Student: The target is a cAMP phosphodiesterase from Synechococcales: MALPLLLAGGAAQAAPATQAEMNLYTRIAAVNVCISRTAGVDFDKSVAIAGETIAQLIQGQHQGQIQQVPGKTLTIEELRKGSINSAVLGAAEICPKSVPPEVMKKVEAALKQAGAKAPAPSK

The starting binder is: DKDEFKEDDEGAPKMTKEEGAEMLKEMLKIAKSSKLSKFVKKNLKYDAKILGKYTGNEEAAEAVIKAL

Computed backbone of the complex, before any changes:
């Protein structure tokens, strides 16, 4: 009795998020923040909503696994924290007017600490 | 063009019509290929609706919303 392979679908269900998928999710989070801000939602709430949206997507689609962190299943809280950070950085890039000035200062300081040359190699 | 002083882009995302269409196309792929929680669906529907309106891609946005 074979069993079919069912498994064929299995490989897809457990795959960690690729770098390309993570780049896409970061862009979605940034757009989500910008849109919430234009609707009048406070910045802290906007990034919390965007971060939760992406965290749940990674948890559900990729079982909390990201290719860049192989062998580790991230908890939903770790995913939220990373996704919120990505949302803040993305919003600062594509809708800086939606980001409070004191947050922009922190973003600029963090980019400086990262060494520099823009971690977003805008090339 | 004459609205050069739209000093209030209000923090909306700076996206061209073409960039908005591409983002909505990617969101449609997620909507069709993933099992999404109710929370994710709700937020992606809202994002699609507003992004479509803001970038002039309302038909693409409706496709995303219907898939979610």
């Amino acid at each position: 009795m074979a069993l079919p392979l069912l498994l064929a679908g299995g490989a897809a269900q457990a795959a960690p998020a690729t770098q390309a998928e993570m780049n896409l999710y970061t862009r979605i989070a940034a757009v989500n923040v910008c849109i919430s801000r234009t609707a009048g939602v406070d910045f802290d709430k906007s990034v919390a909503i965007a971060g939760e949206t992406i965290a749940q997507l990674i948890q559900g689609q990729h079982q909390g696994q990201i290719q860049q962190v192989p062998g580790k299943t991230l908890t939903i809280e770790e995913l939220r924290k990373g996704s919120i950070n990505s949302a803040v950085l993305g919003a600062a890039e594509i809708c800086p007017k939606s980001v409070p000035p004191e947050v922009m200062k922190k973003v600029e300081a963090a980019l400086k600490q990262a060494g520099a040359k823009a971690p977003a190699p805008s090339k | 063009d004459k609205d050069e002083f739209k000093e209030d882009d209000e923090g909306a995302p700076k996206m061209t019509k073409e960039e908005g269409a591409e983002m909505l196309k990617e969101m449609l792929k997620i909507a069709k290929s993933s099992k999404l929680s109710k929370f994710v669906k709700k937020n992606l529907k809202y994002d699609a609706k507003i992004l479509g309106k803001y970038t002039g891609n309302e038909e693409a946005a409706e496709a995303v919303i219907k898939a979610l």

Tutor: Every structure and binding outcome here is computed rather than measured.

Student: With glutamine in place of the binder's Glu7, methionine in place of Ile30 and leucine in place of Ile50, is the mutant predicted to bind more tightly than the starting design?

Tutor: No, less tightly. In the binder's first helix, Met30 trades the target's Leu24 for Tyr25 and Leu57. Leu50 keeps the contact with target Ile35, and position 7 stays clear of the interface. Nothing here clearly explains the drop. The starting design remains the incumbent.

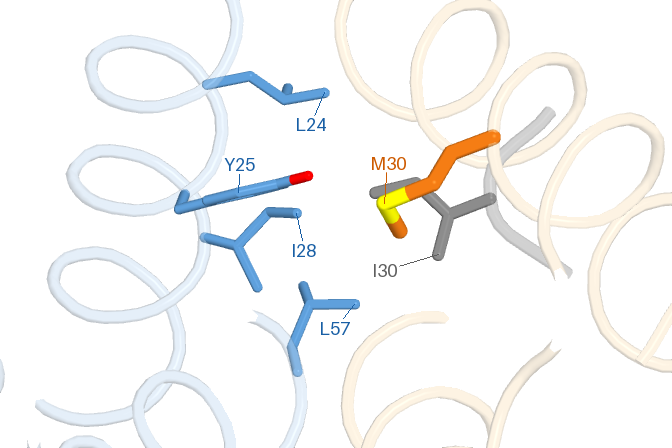
Methionine in place of Ile30, with the old side chain gray, the new one orange, and target Leu24, Tyr25, Ile28 and Leu57 blue. Only one of the repeated predictions is pictured each time, with dashes for its possible hydrogen bonds; some don't hold up in repeat predictions, and the text doesn't count them.

Student: Tighter or looser after valine in place of Ile30, alanine in place of Phe39 and glycine in place of Leu51?

Tutor: Much looser, with no reliable binding arrangement predicted. Phe39, in the binder's second helix, lay against target Glu52, Thr53 and Gln56, a surface alanine is too small to cover. All three swaps remove hydrophobic bulk, so any could contribute.

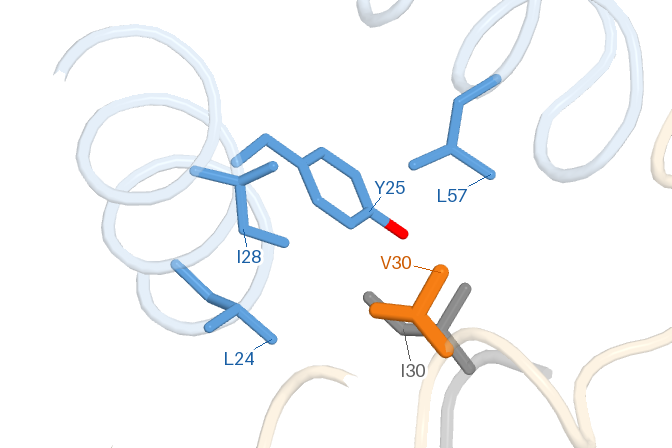
Valine in place of Ile30, overlaid on the earlier pose, near target Leu24, Tyr25, Ile28 and Leu57.

Student: Can I order phenylalanine in place of Met15, aspartate in place of Met23 and leucine in place of Asp47 without losing binding?

Tutor: No, binding is predicted to drop. Asp23 forms a salt bridge with target Arg27 but gives up methionine's packing on Ile28 and Val31. Leu47 cannot keep the hydrogen bond to target Asn32. Those losses may outweigh Phe15 reaching target Ile94.

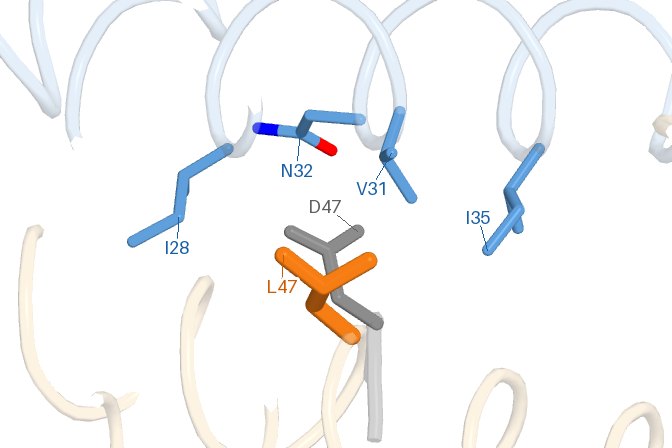
Leucine in place of Asp47, beside target Ile28, Val31, Asn32 and Ile35.

Student: Would proline in place of both Glu10 and Lys14, plus methionine in place of Leu51, make a stronger or weaker binder?

Tutor: Far weaker in the prediction, which finds no convincing fit. Lys14, in the binder's loop, made a backbone-to-backbone hydrogen bond with target Ile94. Proline stiffens the chain and lacks an amide hydrogen, so it may disrupt that pairing. The other positions only grazed the target.

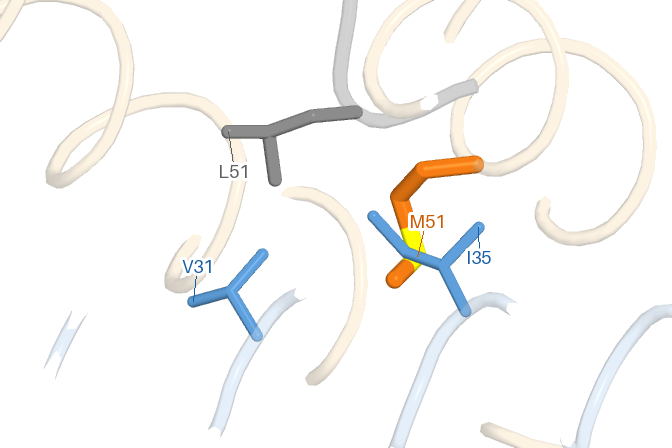
Methionine in place of Leu51, near target Val31 and Ile35.

Student: Do glutamate in place of Gly11, phenylalanine in place of Ile30 and leucine in place of Asn43 make the binder less effective?

Tutor: Yes, far less, with no dependable complex predicted. Gly11's backbone hydrogen-bonded to target Ser98, perhaps in a shape that glycine adopts most easily. A rigid ring at 30 might also fit poorly by target Leu24.

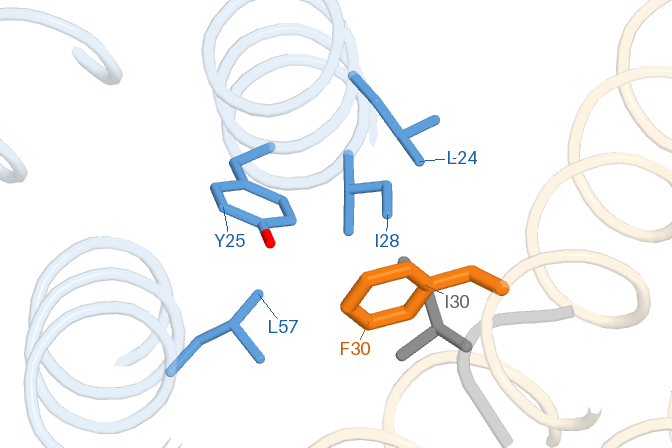
Phenylalanine in place of Ile30, near target Leu24, Tyr25, Ile28 and Leu57.

Student: Do threonine in place of Ser34, lysine in place of Phe39 and glycine in place of Leu44 give tighter binding than the incumbent?

Tutor: No, much looser is predicted, and the placement becomes uncertain. Ser34 hydrogen-bonded to target Gln61, which threonine could in principle still do. Likelier culprits are losing Phe39's flat ring and putting flexible glycine into a helix.

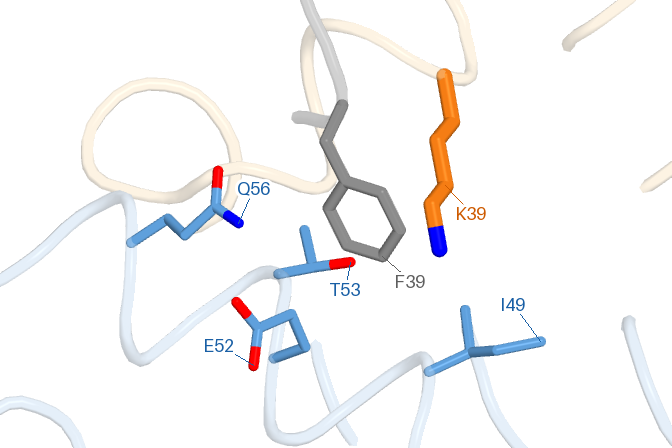
Lysine in place of Phe39, overlaid on the earlier pose, near target Ile49, Glu52, Thr53 and Gln56.

Student: Tighter or looser with phenylalanine in place of Ala12, serine in place of Leu44 and phenylalanine in place of Tyr46?

Tutor: Predicted to be far looser, without a trustworthy pose. Ala12 sat close to target Thr38, Ile94, Cys95 and Ser98, where a ring may lack room. Tyr46 rested on target Ile35 and loses only its hydroxyl. Leu44 hardly met the target but may support the binder's fold.

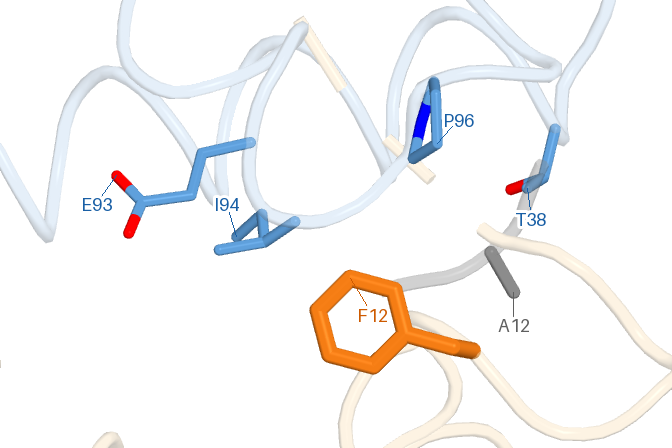
Phenylalanine in place of Ala12, overlaid on the earlier pose, near target Thr38, Glu93, Ile94 and Pro96.

Student: Is it safe to order threonine in place of Gly11, glutamine in place of Pro13 and arginine in place of Phe39?

Tutor: No, binding is expected to fall sharply, and no clear docking emerges. These swaps disturb both the loop, where Gly11 met target Ser98 and Pro13 met Cys34, and the ring's patch on the target helix. Arginine might pair with target Glu52, but there is no sign of a rescue.

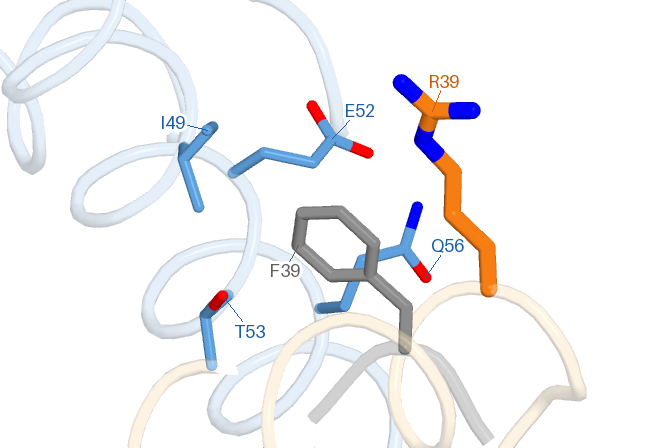
Arginine in place of Phe39, near target Ile49, Glu52, Thr53 and Gln56.

Student: Stronger or weaker with arginine in place of Glu7, leucine in place of Glu10 and glutamate in place of Leu44?

Tutor: Much weaker by prediction, with no settled pose. None of these positions had a firm contact, so the interface doesn't explain it. Glutamate, like glycine and serine before it, may deprive the binder's fold of a hydrophobic residue at 44.

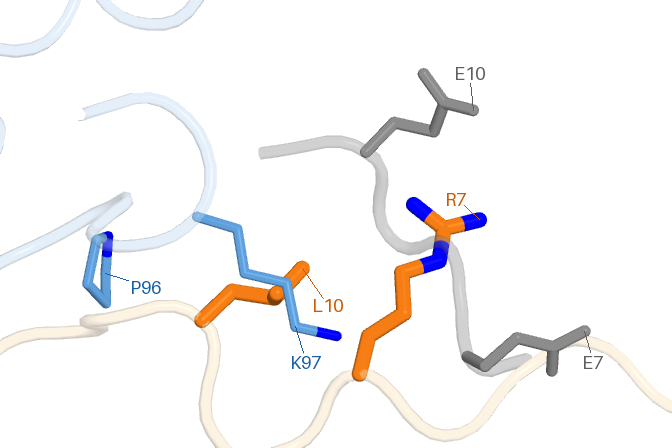
Leucine in place of Glu10 and arginine in place of Glu7, overlaid on the earlier pose, near target Pro96 and Lys97.

Student: Do tryptophan in place of Glu26, arginine in place of Ser37 and proline in place of Phe39 reduce effectiveness?

Tutor: Yes, predicted binding falls, and the binder shifts. Trp26 moves from target Leu24 to Glu21, Arg37 loses serine's hydrogen bond to Gln56, and Pro39 makes no lasting contact. The loop also lets go of target Ser98 and Cys34. New contacts elsewhere apparently don't compensate.

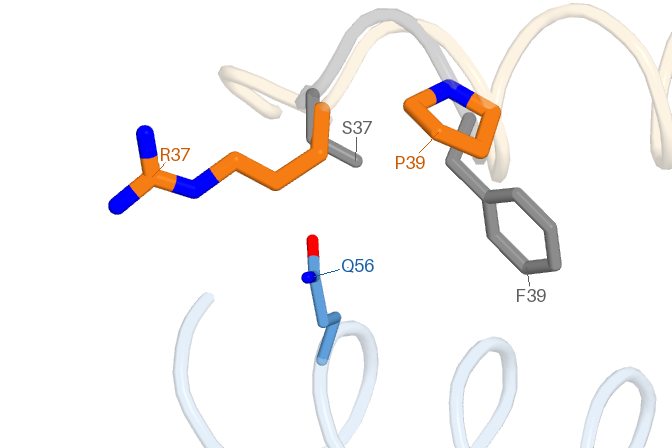
Proline in place of Phe39 and arginine in place of Ser37, near target Gln56, with the old binder overlaid on the new pose.

Student: With methionine in place of Gly20, leucine in place of Met23 and lysine in place of Tyr54, does the mutant bind more tightly?

Tutor: Yes, much more tightly in the prediction, and it becomes the incumbent. Leu23 keeps target Val31, though it packs less on Arg27 and Ile28. Elsewhere, binder Pro13 gains target Ile94, Met27 gains Ile28, and Ile30 gains Tyr25. Positions 20 and 54 have no steady contact. Replacing glycine may firm up the first helix and seat it better, but no swap can be credited alone.

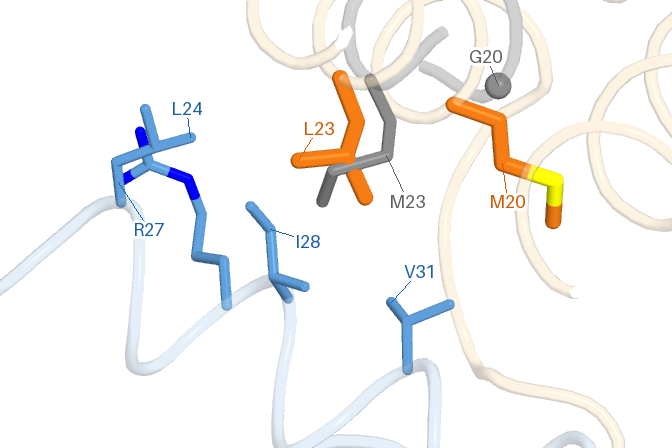
Leucine in place of Met23 and methionine in place of Gly20, near target Leu24, Arg27, Ile28 and Val31.

Student: From there, tighter or looser after alanine in place of Ile30, glutamate in place of Phe39 and serine in place of Asp47?

Tutor: Far looser, with no credible complex predicted. Alanine is short for covering target Leu24 and Tyr25, glutamate brings a like charge near Glu52, and serine may not reach Asn32. All three are plausible costs.

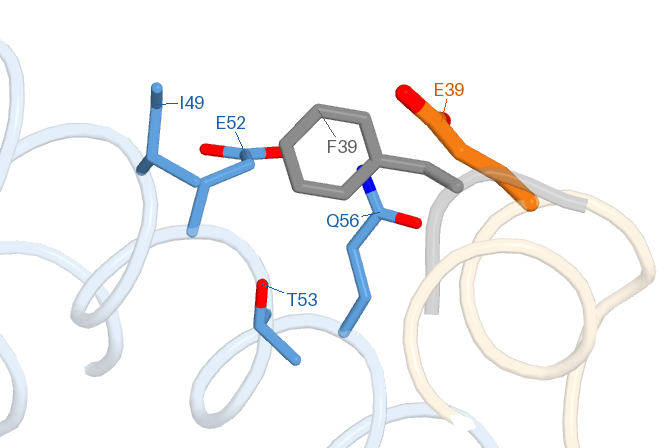
Glutamate in place of Phe39, overlaid on the earlier pose, near target Ile49, Glu52, Thr53 and Gln56.

Student: Could I order arginine in place of Lys14, asparagine in place of Ser33 and tyrosine in place of Leu44 without losing binding?

Tutor: Yes, predicted binding holds about steady, so the incumbent stays. Arg14 keeps the backbone bond to target Ile94 and the packing on Ile94 and Pro96. Asn33 adds a backbone hydrogen bond to target Gln61, while Phe39 loses much of its packing. Tyr44 only brushes the target, and its tolerance fits a need for hydrophobic bulk there.

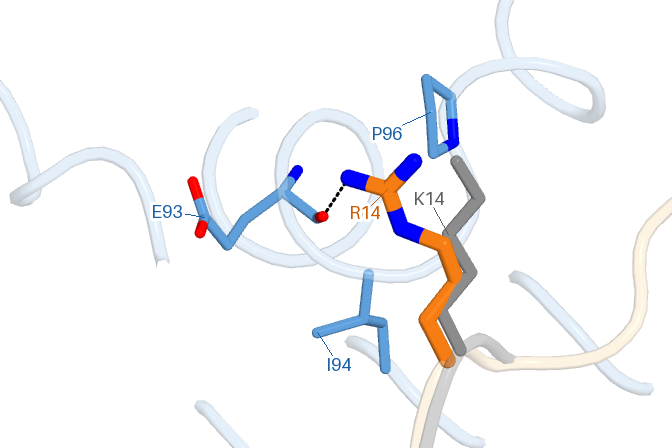
Arginine in place of Lys14, beside target Glu93, Ile94 and Pro96.

Student: Stronger or weaker with aspartate in place of Lys14, alanine in place of Asp47 and glutamine in place of Ile50?

Tutor: Weaker, as modelled. Short Asp14 keeps the backbone bond but no longer reaches target Pro96. Ala47 loses the hydrogen bond to target Asn32. Gln50 still lies on target Ile35, though a polar group probably suits that greasy surface less.

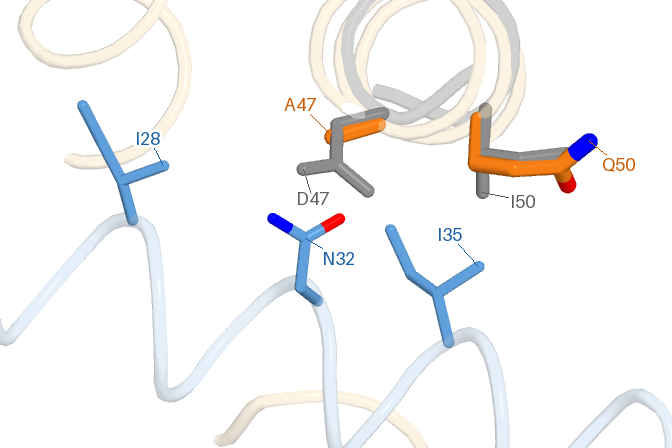
Alanine in place of Asp47 and glutamine in place of Ile50, near target Ile28, Asn32 and Ile35.

Student: Do histidine in place of Glu10, asparagine in place of Ser34 and tryptophan in place of Tyr46 make it less effective?

Tutor: No, about equally effective in the prediction, and the incumbent stands. His10 gains a backbone hydrogen bond to target Thr38, and Trp46's larger ring extends from Ile35 to Ser36 and Ala39. Asn34 loses the bond to target Gln61. These changes may cancel, or each may matter little.

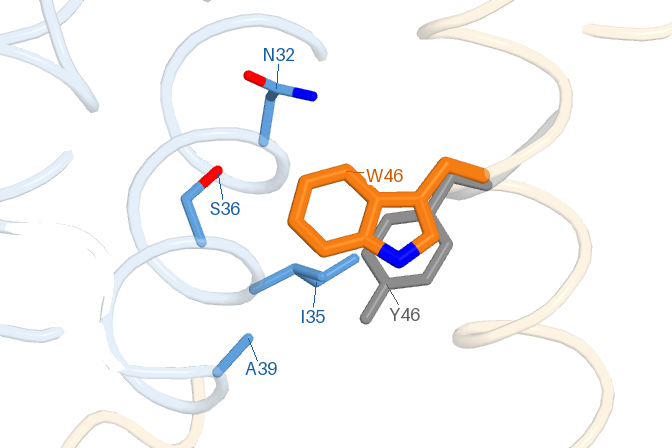
Tryptophan in place of Tyr46, near target Asn32, Ile35, Ser36 and Ala39.

Student: Do glutamate in place of Asp9, arginine in place of Lys14 and serine in place of Thr55 tighten binding over the incumbent?

Tutor: Yes, tighter binding is predicted, and this becomes the incumbent. Arg14 makes lysine's contacts with target Ile94 and Pro96, and the other positions stay off the interface, so contacts don't explain the gain. Arg14 also appeared in a mutant that merely held level, so I can't single it out.

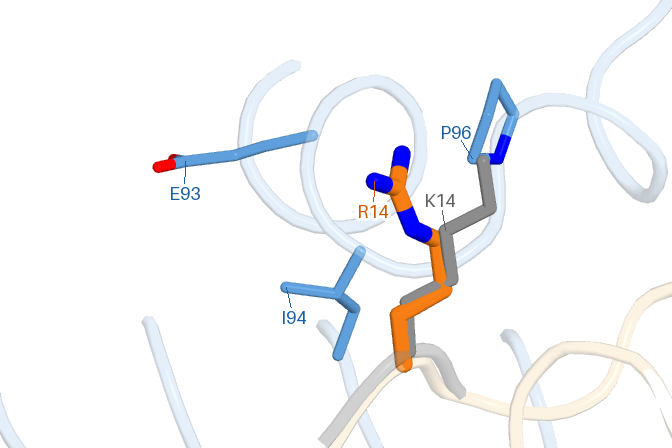
Arginine in place of Lys14, near target Glu93, Ile94 and Pro96.

Student: Tighter or looser after valine in place of Glu26, tyrosine in place of Leu44 and alanine in place of Ile50?

Tutor: Much looser by prediction, with no reliable placement. Tyr44 was tolerated earlier, which points toward the other swaps. Glu26 lay along target Leu24 and Ile50 against Ile35, and both replacements are shorter.

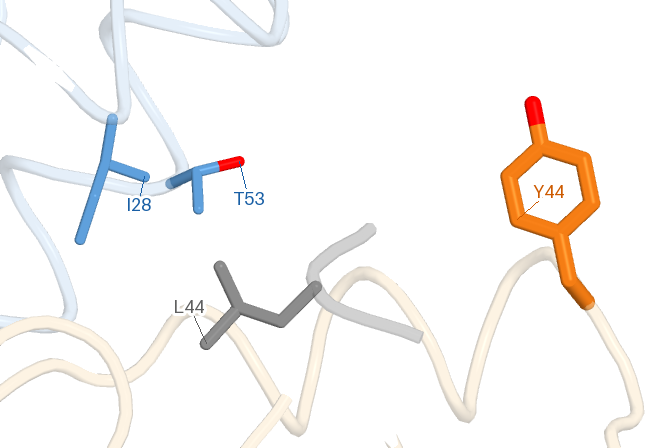
Tyrosine in place of Leu44, overlaid on the earlier pose, near target Ile28 and Thr53.

Student: Can I order aspartate in place of Ser34, asparagine in place of Asp47 and leucine in place of Ile50 and keep binding?

Tutor: No, a drop is predicted. Asn47 keeps the hydrogen bond to target Asn32 and adds one to Ile28's backbone, but loses packing on Ile35. Asp34 loses a faint touch on target Gln61. Leu50 still meets Ile35, yet both mutants carrying it fare worse, so isoleucine's shape may matter.

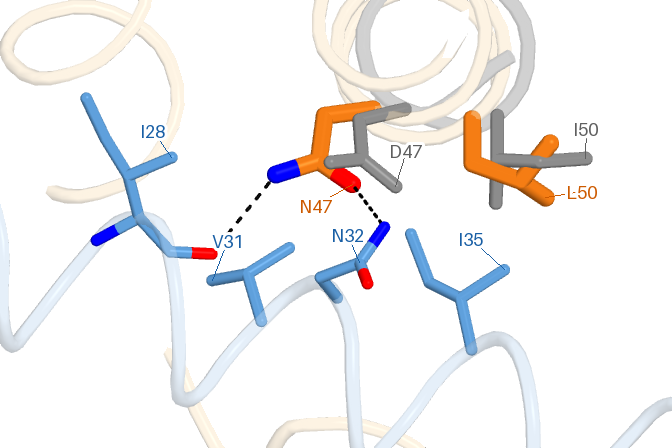
Asparagine in place of Asp47 and leucine in place of Ile50, near target Ile28, Val31, Asn32 and Ile35.

Student: Which design is best overall?

Tutor: The incumbent, carrying Glu9, Arg14, Met20, Leu23, Lys54 and Ser55, is predicted to bind far better than the start: DKDEFKEDEEGAPRMTKEEMAELLKEMLKIAKSSKLSKFVKKNLKYDAKILGKKSGNEEAAEAVIKAL

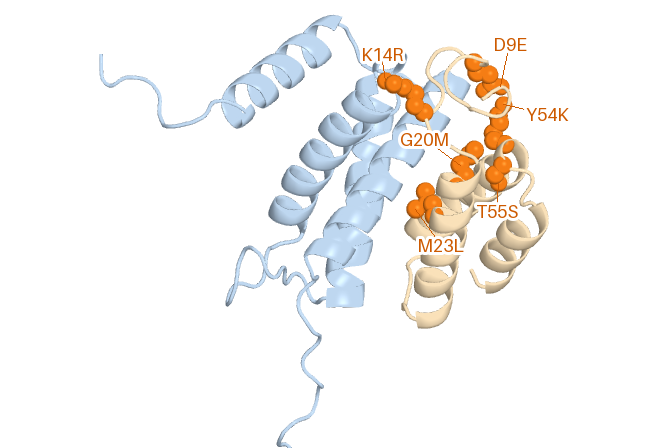
The final complex, with the target pale blue, the binder pale orange and side chains that differ from the start as orange spheres.

Student: What does this target want from a binder?

Tutor: The predictions favor hydrophobic cover for its helices: binder Met15, Leu23 and Leu51 on target Val31, Ile30 on Tyr25 and Leu57, Phe39 and Val40 around Thr53 and Gln56, and Ile50 plus an aromatic at 46 on Ile35. Binder Glu26 lies along target Leu24, while Asp47 and Ser37 supply hydrogen bonds to Asn32 and Gln56. In the binder's loop, they favor Gly11 by target Ser98, Pro13 on Cys34 and Ile94, and a long side chain at 14 reaching Pro96, its backbone bonded to Ile94.

They disfavor replacing the binder's Gly11, Ile30, Phe39, Asp47 or Ile50, putting proline at 14, or making position 44 small or charged. Since the swaps come in groups, each preference is an inference.